A lysine on a helix of the Clostridium cadaveris restriction endonuclease meets the starting nanobody in three ways: through a salt bridge, a hydrogen bond and side-chain packing. All structures and binding changes here come from computation, not from laboratory measurement.

Target: MEDFTKVIIDRNTKDYKILLKWSKVFLMNKSFTTFSGSTNARALLFPMEKVFEAYVSKNLKKVLDDLNWDVSTQDRKYYLFDTPKKFALRPDIVINREDGSRVVLDTKWKILINKPSQNYGISQEDMYQMYAYAKKYKTPEIWLIYPCHEEMENSQDIRFECTEDEENIRVRIFFIDVANITDSLEALRKILVIRS

Starting nanobody: EVQLVESGGGVVQPGGSLRLSCAASGSISDLLFMAWYRQAPGKQRELVALILSDGSTNSADSVKGRFTISRVNAKDTVYLQMNSLRPEDTALYYCYMLRIPGDGLVDYWGQGTLVTVSS

Numbering runs sequentially along each chain, not by an antibody scheme, making that lysine the target's Lys58. Each mutant is built on the best nanobody so far, called the reference.

## Mutant 1: Phe33 and Asp103

Leucine goes in place of Phe33, which rests on target Pro47 and Val51, and glutamate in place of Asp103, which hydrogen-bonds to target Asn59 and pairs with Lys62. These edits yield a far looser predicted binder and are dropped. No reliable pose emerges, and this mutant alone cannot separate their effects.

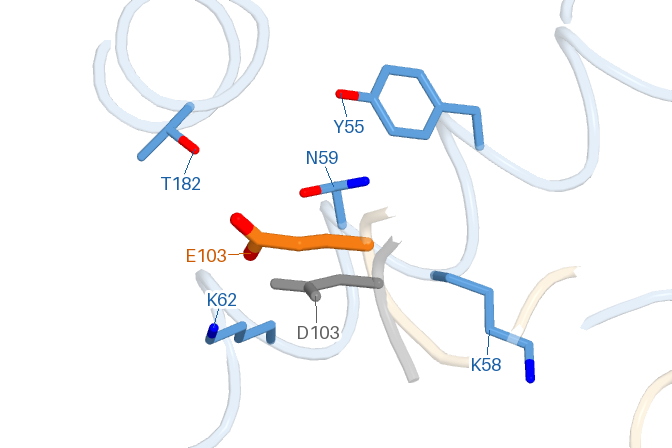
Glutamate in place of Asp103, overlaid near target Tyr55, Lys58, Asn59 and Lys62, with the old side chain gray, the new orange and target residues blue. Each close-up shows one of several predicted models, with close polar atoms joined by dashes; the text goes by what most predictions agree on, which may be fewer bonds.

## Mutant 2: Asp107

Isoleucine in place of Asp107 alters a CDR3 residue with no consistent target contact. Think of it as a large downgrade to predicted binding. The modelled complex becomes uncertain, for reasons the contacts do not reveal.

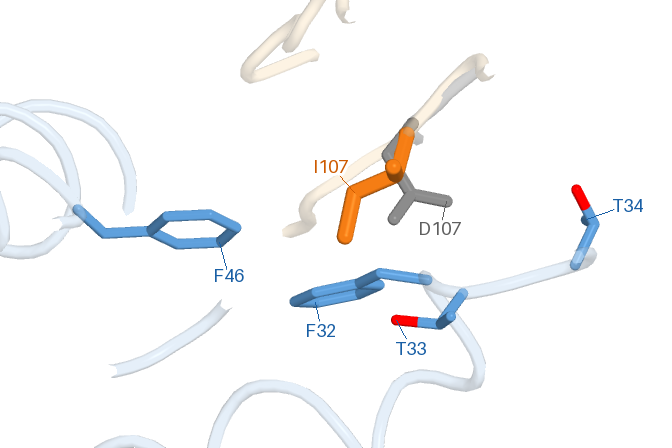
Isoleucine in place of Asp107, overlaid near target Phe32, Thr33, Thr34 and Phe46.

## Mutant 3: Ile100

Phenylalanine in place of Ile100 enlarges a CDR3 residue lying against target Ala54, Tyr55 and Lys58. The edit is worth a look, because it severely impairs predicted binding. The nanobody finds no convincing placement, perhaps because a rigid ring cannot fit against this helix.

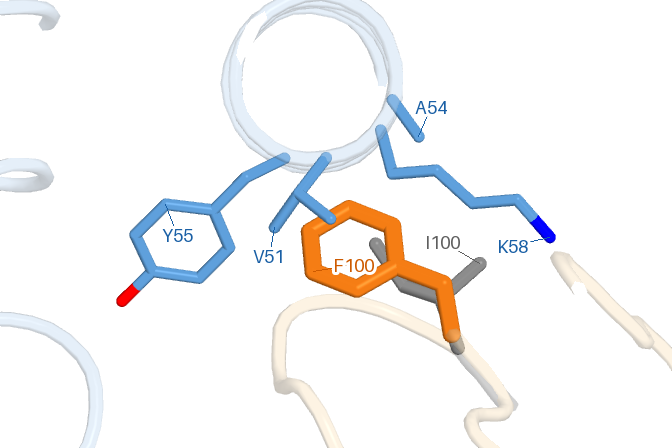
Phenylalanine in place of Ile100, overlaid near target Val51, Ala54, Tyr55 and Lys58.

## Mutant 4: Ser59

Arginine in place of Ser59 adds charge at a CDR2 position lacking a stable target partner. It yields a binder predicted to be about equivalent to the reference, and is not kept. The pose shifts, but arginine also finds no partner, which probably explains the indifference.

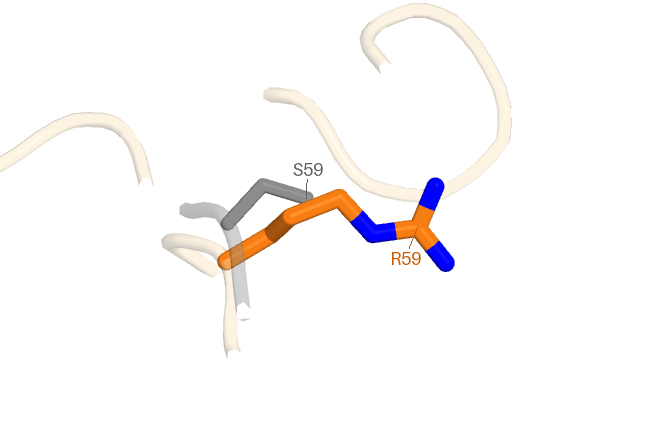
Arginine in place of Ser59, with no target residue close enough to draw.

## Mutant 5: Leu98

Threonine goes in place of Leu98, a CDR3 residue touching target Val51. Think of this as a major downgrade to computed binding. No dependable pose remains; the shorter, more polar side chain may leave the valine poorly covered.

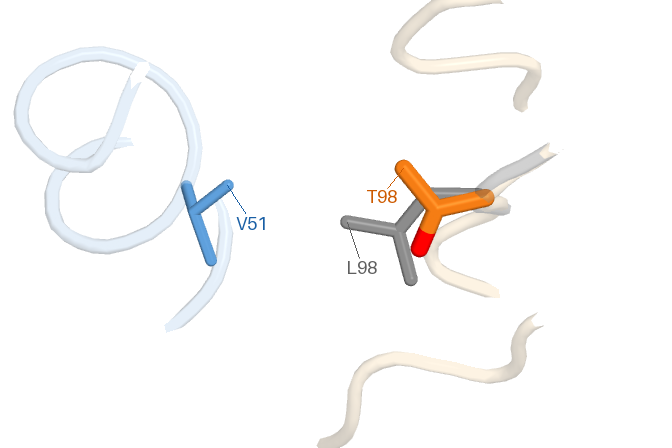
Threonine in place of Leu98, overlaid near target Val51.

## Mutant 6: Asp30

Tyrosine in place of Asp30 changes the CDR1 residue that forms the salt bridge with target Lys58. It merits a look, because it greatly weakens predicted binding. The pose is unresolved, plausibly through lost charge pairing or added bulk.

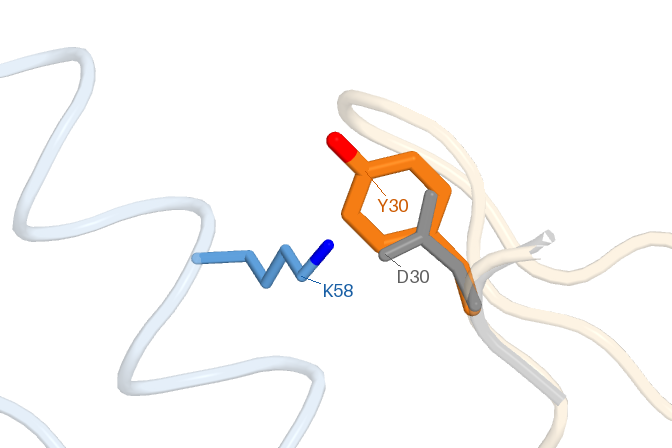
Tyrosine in place of Asp30, overlaid near target Lys58.

## Mutant 7: Leu52 and Asn58

In CDR2, aspartate goes in place of Leu52, which leans on target Lys50, and threonine in place of Asn58, which has no lasting contact. Together they yield a looser predicted binder, so the starting design remains the reference.

Asp52 gains a salt bridge to target Lys50 and Thr58 grazes target Phe46, but the pose shifts and binder Leu32 loses target Val51. An exposed charge pair may not repay lost nonpolar packing.

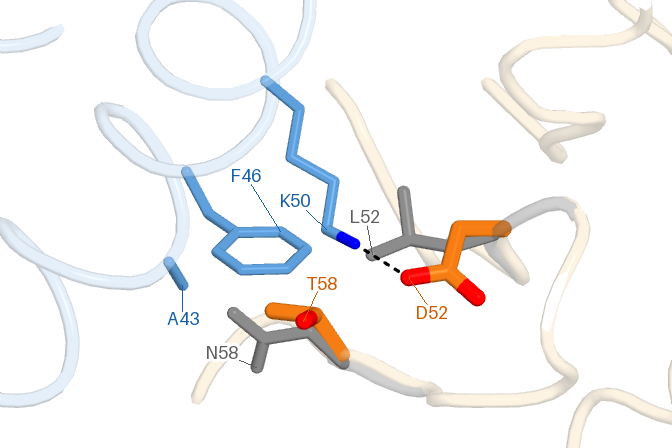
Aspartate in place of Leu52 and threonine in place of Asn58, near target Ala43, Phe46 and Lys50.

## Mutant 8: Leu32 and Asp103

Isoleucine goes in place of CDR1's Leu32, which covers target Val51 and Ala54, and glutamate in place of CDR3's Asp103, the partner of target Asn59 and Lys62. Think of the pair as an upgrade to predicted binding. Both edits enter the reference.

In a shifted pose, Ile32 additionally reaches target Lys50. Glu103 keeps the backbone hydrogen bond to Asn59 and lies against Asn59 and Lys62, without the salt bridge. Broader packing may explain the gain, though neither edit can be credited alone. Glutamate's presence here suggests that losing Phe33 was the trouble in mutant 1.

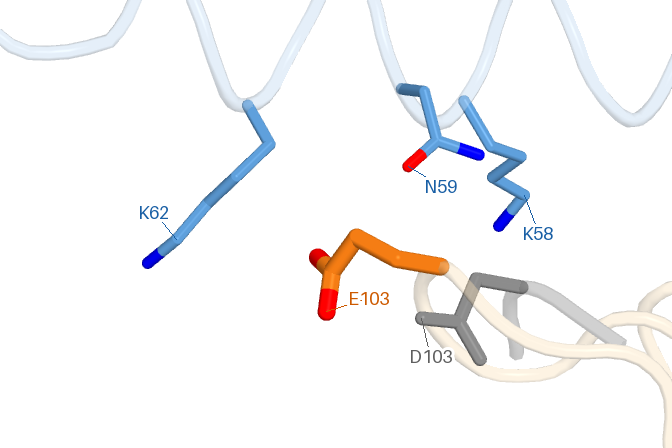
Glutamate in place of Asp103, beside target Lys58, Asn59 and Lys62.

## Mutant 9: Ile32

Asparagine in place of Ile32 puts an amide where the binder meets target Lys50, Val51 and Ala54. It deserves attention, because it sharply impairs modelled binding. No trustworthy pose results, likely because a polar group suits this nonpolar patch poorly.

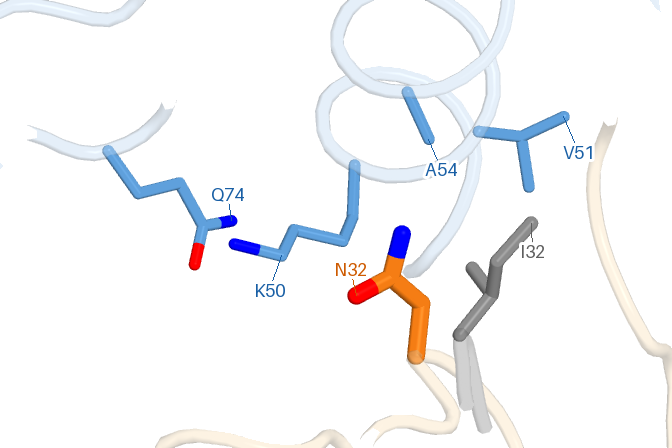
Asparagine in place of Ile32, overlaid near target Lys50, Val51 and Ala54.

## Mutant 10: Phe33

Isoleucine in place of Phe33 removes the CDR1 ring that sits on target Pro47. Applied to the reference, it yields a far looser predicted binder. The nanobody docks differently, with Ile33 against target Trp22 and Phe26. Aromatic rings stack well on proline, so this one may help set the orientation.

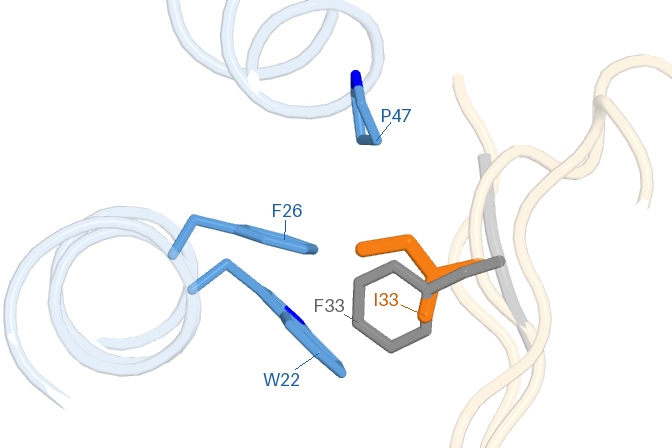
Isoleucine in place of Phe33, with target Trp22, Phe26 and Pro47.

## Mutant 11: Ile32 and Ile100

Glycine goes in place of Ile32 and methionine in place of Ile100, residues that between them cover target Lys50, Val51, Ala54, Tyr55 and Lys58. Think of these edits as a steep downgrade to expected binding. No clear pose survives. Glycine removes a side chain and methionine is more flexible; either could loosen the grip on the helix.

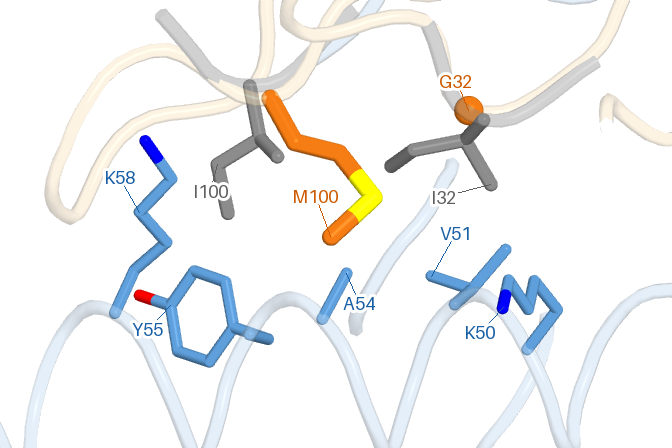
Methionine in place of Ile100 and glycine in place of Ile32, overlaid near target Lys50, Val51, Ala54, Tyr55 and Lys58.

## Mutant 12: Tyr96 and Leu105

Arginine goes in place of Tyr96, which touches target Phe32, and phenylalanine in place of Leu105, which contacts target Lys30, Val51 and Tyr55. The combination is worth examining, because it badly impairs predicted binding.

The pose shifts, Arg96 only brushes target Phe46, and Phe105 retains Val51 and Tyr55 but loses Lys30, including a backbone hydrogen bond. Binder Asp54 gains a salt bridge to target Lys50, apparently too little to offset the losses.

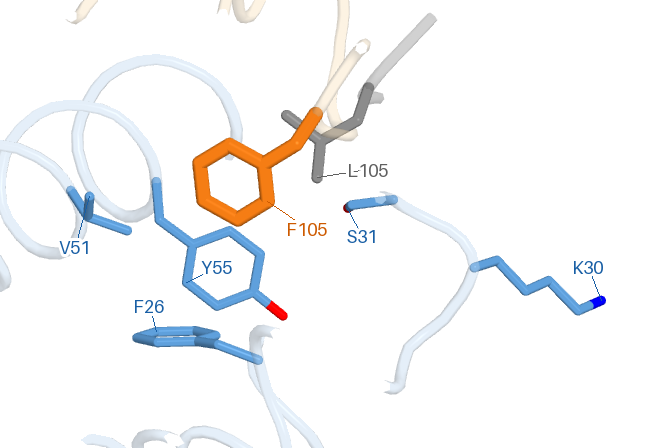
Phenylalanine in place of Leu105, among target Phe26, Lys30, Val51 and Tyr55.

## Mutant 13: Asp30

Glutamine in place of Asp30 offers target Lys58 a neutral amide instead of a carboxylate. It yields a much looser predicted binder, with no settled pose. Since tyrosine fares similarly, the negative charge itself probably matters.

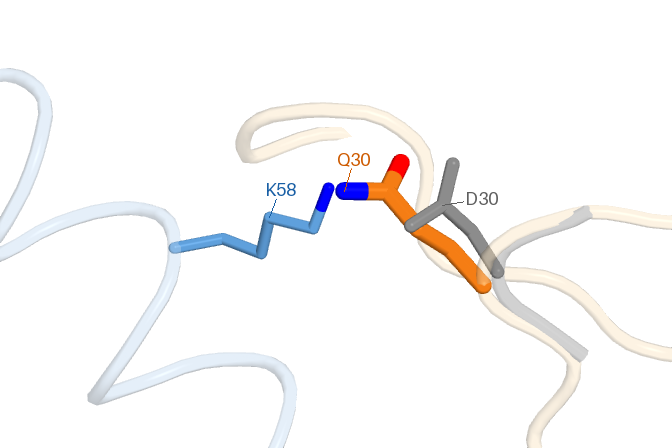
Glutamine in place of Asp30, overlaid near target Lys58.

## Mutant 14: Asp107

Glycine goes in place of Asp107, which in the current reference touches target Lys30 and hydrogen-bonds to the backbone of Ser31. Think of it as an upgrade to predicted binding, and the edit is carried forward.

Gly107 only skims those residues, but the pose shifts. Binder Tyr37 gains a hydrogen bond to the backbone of target Leu44, while binder Leu98 and Leu105 reach target Phe26 and Trp22, respectively. Glycine's small size or flexibility may let the surfaces settle together, which would also fit bulky isoleucine's poor showing.

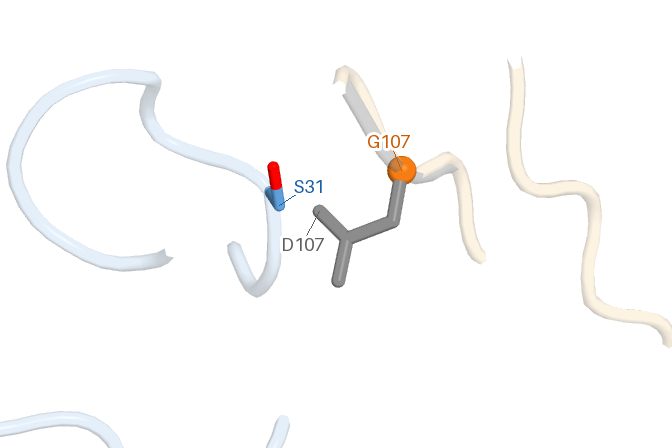
Glycine in place of Asp107, beside target Ser31.

## Mutant 15: Ile100

Glutamate in place of Ile100 brings a charge to the contact with target Ala54, Tyr55 and Lys58. It is worth a look, because it strongly impairs computed binding. No credible pose is found. Despite the nearby lysine, burying a carboxylate here is probably costly.

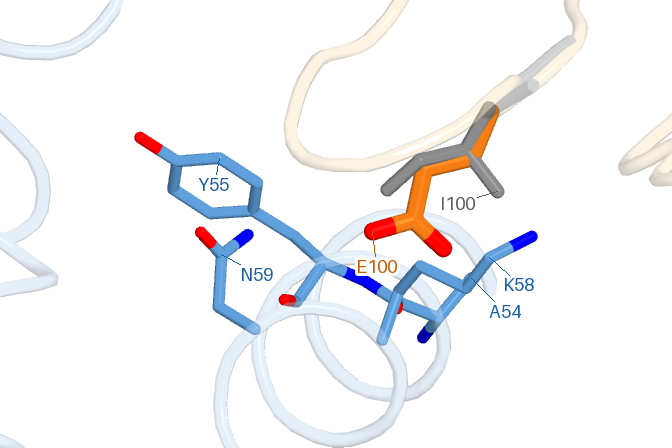
Glutamate in place of Ile100, overlaid near target Ala54, Tyr55, Lys58 and Asn59.

## What this target wants

The best design is mutant 14, with isoleucine in place of Leu32, glutamate in place of Asp103 and glycine in place of Asp107. It is predicted to bind far better than the start, with a confidently modelled interface.

Final nanobody: EVQLVESGGGVVQPGGSLRLSCAASGSISDLIFMAWYRQAPGKQRELVALILSDGSTNSADSVKGRFTISRVNAKDTVYLQMNSLRPEDTALYYCYMLRIPGEGLVGYWGQGTLVTVSS

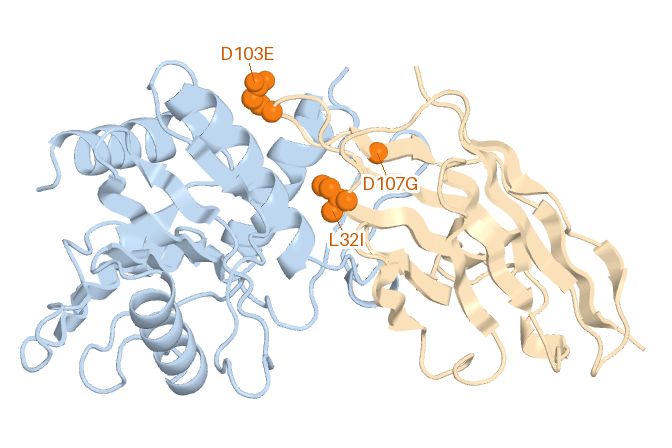
The final complex, with the target pale blue, the binder pale orange and side chains that differ from the start as orange spheres.

The predictions favor a nonpolar core around target Val51, Ala54 and Tyr55, supplied by binder Ile32, Leu98, Ile100 and Leu105. Beside it, they favor aromatic Phe33 on target Pro47 and acidic Asp30 facing target Lys58. Binder Tyr96 covers target Phe32 and Phe46, and Glu103 meets target Asn59 and Lys62, though neither is tested alone. Glycine is preferred at binder position 107, while unedited framework residues, including Tyr37 and Trp109, extend the interface to target Leu44.

The predictions argue against polar side chains in the binder's core, a ring at position 100, a neutral residue at 30, a bulky hydrophobe at 107, and trading established packing for a salt bridge to target Lys50.